Nanobody design against an Amycolatopsis DUF3558 domain-containing protein

The site on this DUF3558 domain-containing protein from Amycolatopsis posed a mixed chemical problem. Its strands carried mostly polar side chains, while its loops set hydrophobic residues among acidic and basic ones. A binder had to cover the nonpolar surface without burying polar groups that lacked partners. All structures and binding outcomes described here were computed, not measured.

Target sequence: MLAPKVSQPLTNTAPYVTDPCSALPISEIEKVGGKVKGTSIAESIVGKSCQWTFDGSTGNVSGGFYAGNKRGLNSLYLENQAGRLSTFQPHAPVEGYPAVVYSAGDEGAGSCALAVGVRDDLTYTVNTQLRTGNPALADPCKMAEQIAAAEITRLKAAS

Starting nanobody: QVQLQESGGGLVQAGGSLRLSCAASGRTFSILAMGWFRQAPGKEREFVAAVLRSSGITYNADSVKGRFTISRDNAKNTVSLQMNSLKPEDTAVYYCAAATRKMGLFYFFNYWGQGTQVTVSS

This is the structural model for those sequences.
């Protein structure tokens, strides 16, 4: 295992794996990205995400627990070892959990992908796609960090 | 603006094989990946397999690795799923899906077929 072990695994993630839009109230997203026009659920190879779309065509952000990825953060370490990532940056811990910022090589200025290892077999992953007019455009990874921190804080408080 | 049509479902004995096919039409140039999901009654839809249009790289869920093989024919805009060593727990409606969007490393499937039933009897 190349990724750091998660010393205090989150245990109350199951409802938000299947209903990721319930993991955070829209007000938490609006604090960092401006008014939300709508939400939707996105399906991927590794699980479900909530996509929050910002008003004024200023972009979107998504967040989800990637339960289909049973290797957690280690999948990104393995992808980096295999040379399949354009960038791979271990990030300072998010609420005490190990994290990585990464890209596949098609990232625009408003894009950031941040994965936070909440268990050895599970990440909470935030993806931004911000456009002109979004208040977070200058630092999309800060937005991703803030959203991940908000989710982890809520789960810690509920446990 | 992408339409997907599955075929090849049916009833098969445990240990048997089945081949699913999916044809894409419409704005097929926008497709980045095609794949298969499945849903058993009362369960969440789950990922089965996917293939990237450009590179041909494939992904398989752990539950089907070594038994299911996804393949593509870009000229015909089709994908197929060869299902071998079938088990009763593979019984589900199988959905073809296409992704026209990518976020980071992951493809988001935003077009779906109607589904085809696969039933594996013991």

Positions are numbered sequentially along each chain, not by an antibody scheme. Each design was made from, and compared with, the best so far, called the working design.

1. The first mutation was F to V at position 106, in CDR3, where phenylalanine had packed against target V46 and Y66. In predicted binding, this was an improvement on the starting nanobody, and it became the working design. Valine kept both contacts, which suggested that a compact, branched side chain fitted this hydrophobic patch more comfortably than a ring.

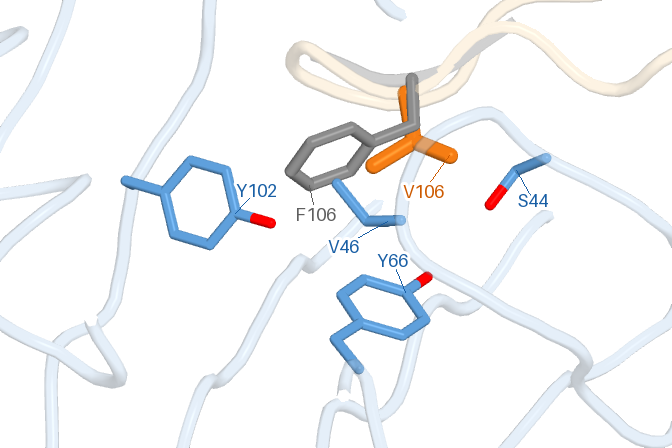
F to V at position 106, with the old side chain in gray, the new one in orange, and target S44, V46, Y66 and Y102 in blue. Dashes in these pictures mark polar contacts in a single prediction; a bond that most other predictions lack is treated as absent in the text.

2. F to Y at position 108 added a hydroxyl to a CDR3 ring that had rested on target A42 and S44. Modeling suggested that the binder retained about the same affinity, and the working design stayed as it was. Tyrosine touched A42 but no longer S44, and its hydroxyl apparently found no useful partner.

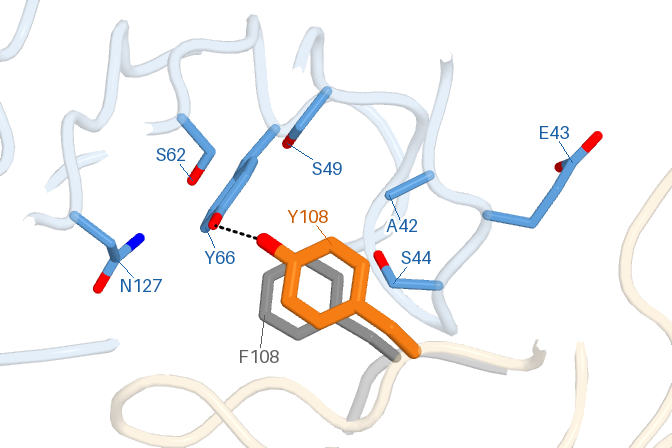
F to Y at position 108, shown with target A42, E43, S44 and S49.

3. M to N at position 103 replaced a CDR3 methionine that had lain along target N127, T128 and Q129. The variant showed essentially unchanged predicted binding and was not kept. Asparagine packed against N127 and Q129 and hydrogen-bonded to the T128 backbone, while binder K102 gained a salt bridge with target D106. The cost of stripping water from these polar groups may have cancelled the benefit.

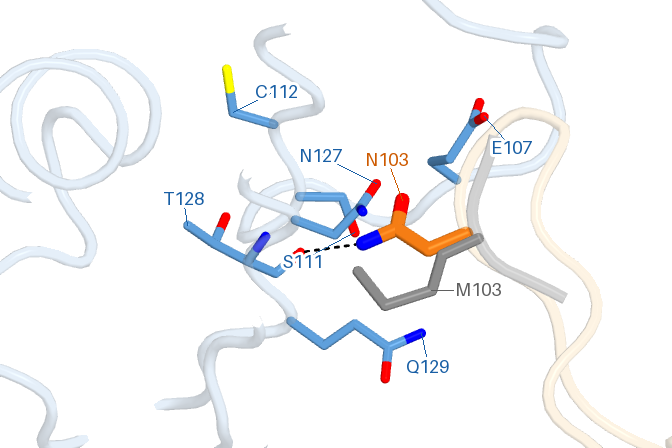
M to N at position 103, beside target N127, T128 and Q129.

4. This design combined L to Y at position 105 with F to S at position 108, both in CDR3. Leucine had touched target E79, L85 and A104, and phenylalanine target A42 and S44. The prediction was that affinity would fall if the binder carried both, so neither was kept. The binder could not be placed reliably, leaving no contacts to read. Tyrosine may have crowded the leucine's niche, or serine may have left a gap, but the effects could not be separated.

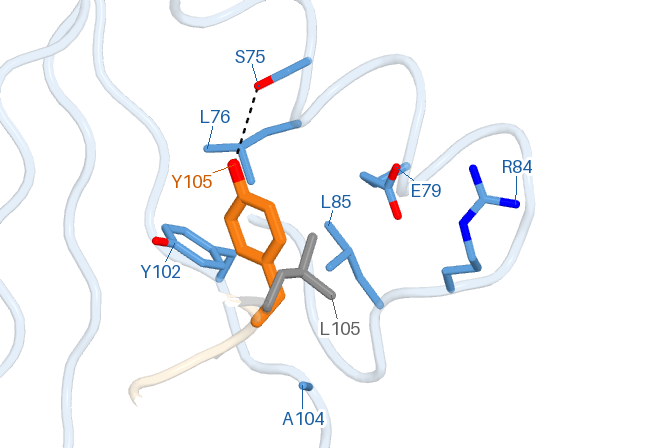
L to Y at position 105, shown with target E79, L85, Y102 and A104.

5. F to L at position 109 altered a CDR3 residue that had packed against target S44 and I45 and shared a backbone-to-backbone hydrogen bond with target E43. The short version from the model: likely no change in binding, so phenylalanine stayed. Leucine preserved all three interactions, suggesting that aromaticity was dispensable. Elsewhere, binder I57 met target R84 and binder K102 paired with target D106, but binder Y59 left target I45 and binder K65 approached the like-charged target R71.

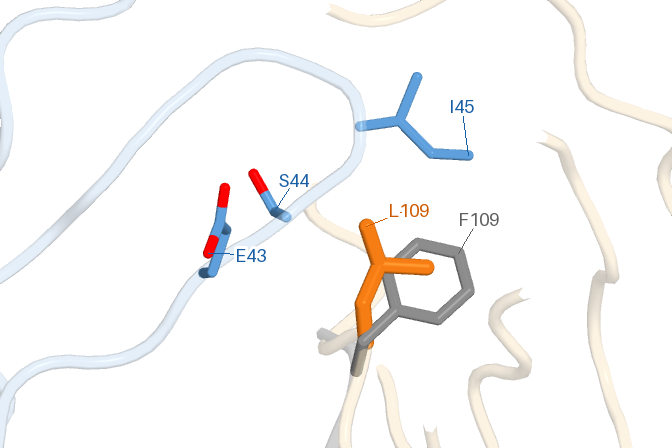
F to L at position 109, beside target E43, S44 and I45.

6. Two CDR3 mutations came together: A to S at position 99 and M to I at position 103. Alanine had made no consistent target contact, while methionine had touched target N127, T128 and Q129. The pair was a predicted improvement on the working design, and both were carried forward. Serine likewise made no lasting contact, isoleucine kept N127 and Q129, and binder R45 gained a backbone hydrogen bond to target K48. The less flexible isoleucine may have steadied the loop, though neither mutation was tested alone.

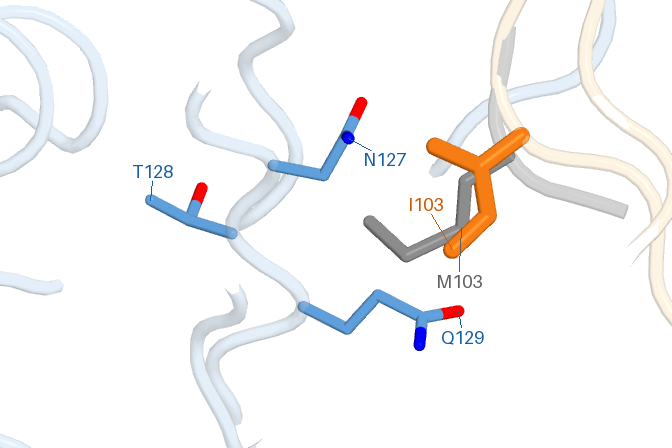
M to I at position 103, shown with target N127, T128 and Q129.

7. F to M at position 109 again replaced the residue that had covered target S44 and I45 and bonded to the target E43 backbone. Modeling suggested that the binder lost a great deal of affinity, and the mutation was dropped. No dependable binding arrangement emerged. Since leucine had been tolerated, losing the ring was an unlikely explanation by itself; a slender, flexible methionine may have supported the backbone pairing less well.

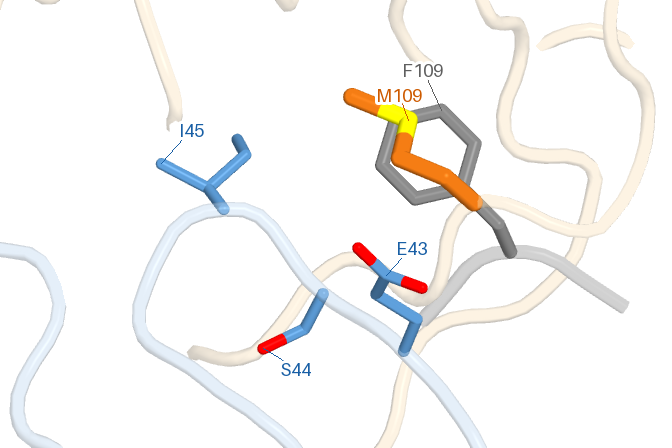
F to M at position 109, beside target E43, S44 and I45.

8. K to E at position 102 reversed the charge of a CDR3 residue that had no persistent target contact. The variant showed greatly reduced predicted binding and was discarded. Its position on the target was uncertain. The lysine had reached target D106 in designs 3 and 5, and target E107 lay nearby, so repulsion between glutamate and this acidic loop was a plausible cause.

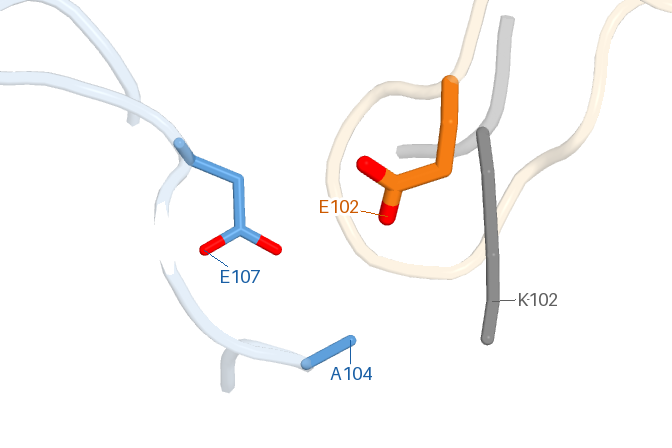
K to E at position 102, shown with target A104 and E107.

9. I to P at position 103 replaced the isoleucine that had packed against target N127 and Q129. With proline in the binder, affinity was predicted to rise sharply, and this became the working design. Proline itself touched only Q129, but its neighbors shifted. Binder G104 moved its backbone hydrogen bond from target E107 to target Y102, and binder L105 left target E79 for target Y102 and A104. Proline restricts backbone rotation and probably held CDR3 in a better-fitting shape.

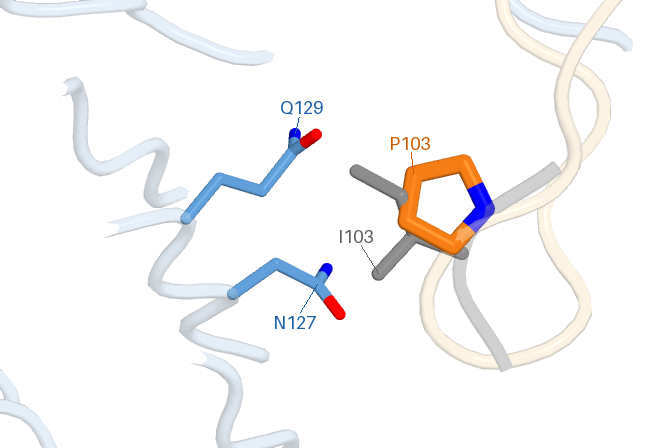
I to P at position 103, beside target N127 and Q129.

10. L to I at position 32 changed a CDR1 residue that had made no regular contact with the target. In short, the model indicated likely no change in binding, and leucine was retained. Isoleucine also stayed off the interface, where a shifted branch point presumably mattered little.

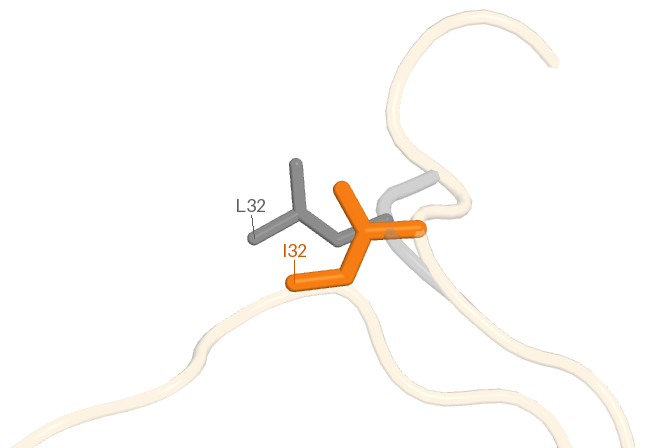
L to I at position 32, with no target residue close enough to be drawn.

11. Y to W at position 59 enlarged a CDR2 ring that had leaned on target I45. In predicted binding, this was a regression from the working design, and it was set aside. Tryptophan still touched I45, so the contacts did not explain the loss. The extra bulk or the missing hydroxyl may have mattered.

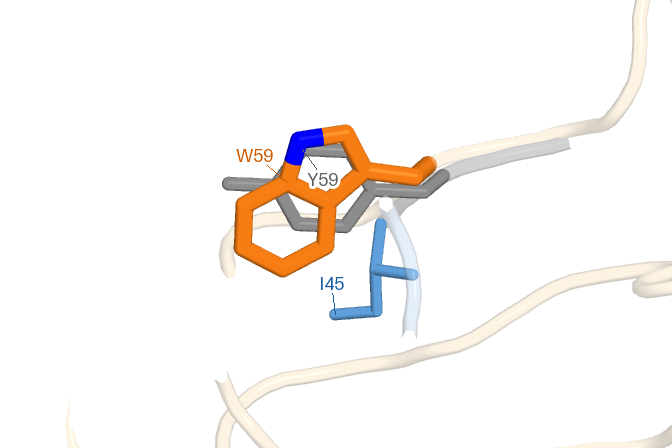
Y to W at position 59, beside target I45.

12. R to S at position 101 shortened a CDR3 side chain that had hydrogen-bonded to target Q129. Modeling suggested that the binder roughly retained its affinity, and arginine remained in the working design. Serine made no stable target contact, implying that the lost bond had been worth little, perhaps because water could replace it.

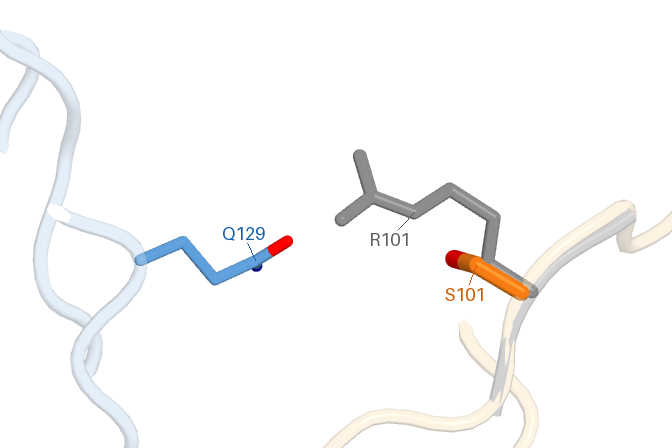
R to S at position 101, shown with target Q129.

13. Y to R at position 107 exchanged a CDR3 ring that had packed against target I45 for a positively charged side chain. The variant showed much weaker predicted binding and was not kept. The model gave no trustworthy placement for it. Arginine was probably a poor cover for the nonpolar I45, and the nearby acidic target D106 apparently did not compensate.

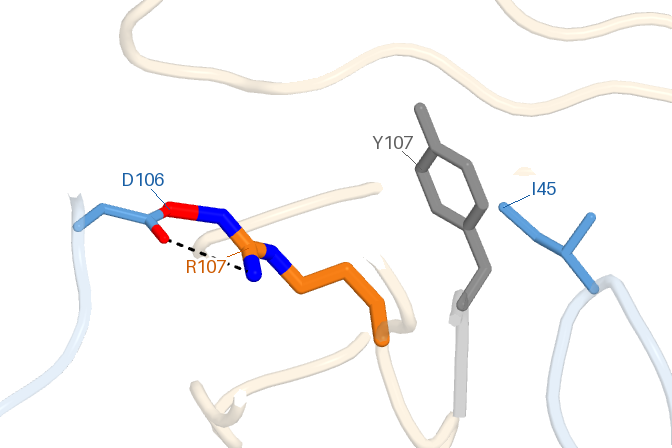
Y to R at position 107, shown with target I45 and D106.

14. N to D at position 110 put a negative charge on a CDR3 residue that had no sustained target contact. Affinity was expected to rise if the binder carried it, and the mutation joined the working design. Aspartate made no sustained contact either, although binder P103 now also touched target N127. The contacts explained little, and an indirect effect on loop shape was one possibility.

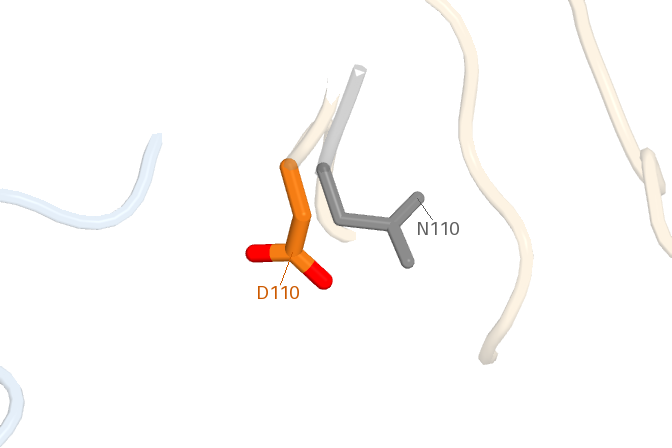
N to D at position 110, with no target residue near enough to appear.

15. This design paired Y to D at position 59 with F to W at position 108. Tyrosine had touched target I45, and phenylalanine target A42 and S44. The short version of the prediction: likely far worse binding, so neither was kept. Aspartate only grazed I45, while tryptophan held A42 and S44 and added target S49. In the framework, binder E44 gained a salt bridge with target K48, but binder F37 and R45 stopped packing against target E43, and binder D62 lost its bridge to target K70. Uncovering I45 or wedging in a larger ring could each have shifted the binder.

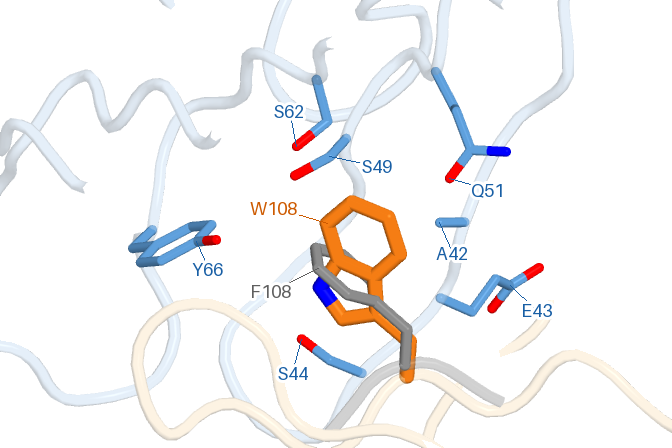
F to W at position 108, shown with target A42, S44 and S49.

The best design overall was design 14, which was predicted to bind far better than the start and had a confidently modeled interface. It carried A to S at position 99, M to P at position 103, F to V at position 106 and N to D at position 110.

Final nanobody: QVQLQESGGGLVQAGGSLRLSCAASGRTFSILAMGWFRQAPGKEREFVAAVLRSSGITYNADSVKGRFTISRDNAKNTVSLQMNSLKPEDTAVYYCAASTRKPGLVYFFDYWGQGTQVTVSS

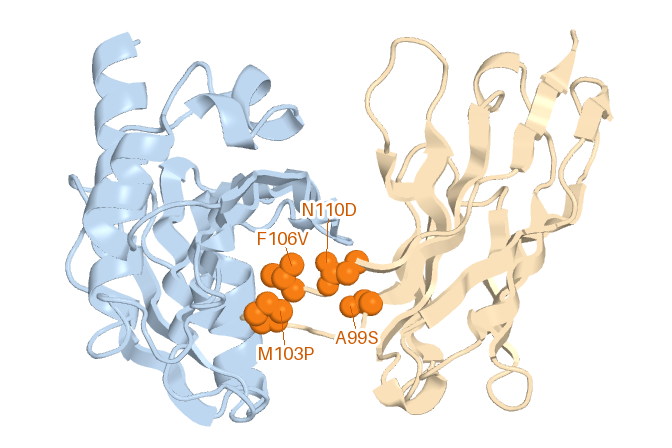
The final complex, with the target in pale blue, the binder in pale orange, and the side chains that differ from the start as orange spheres.

The predictions favored a binder that surrounded target I45 with nonpolar surface, supplied by binder F47, A50, Y59, Y107 and F109. Tyrosine was the best residue tried at binder positions 59 and 107. Position 109, whose backbone paired with target E43, accepted phenylalanine or leucine, and position 108 accepted phenylalanine or tyrosine. The framework also contributed: binder F37, R45 and W112 packed around target E43, and salt bridges joined binder R45 to target E43 and binder D62 to target K70.

Along the rest of CDR3, the predictions favored proline at 103, with G104 and L105 seated against the target, a compact valine at 106 and aspartate at 110. Serine at 99 was never assessed alone, and positions 32 and 101 tolerated the one substitution tried at each. The predictions weighed against glutamate at 102 near the target's acidic loop, arginine at 107, methionine at 109 and tryptophan at 59. They also disfavored two pairs: tyrosine at 105 with serine at 108, and aspartate at 59 with tryptophan at 108.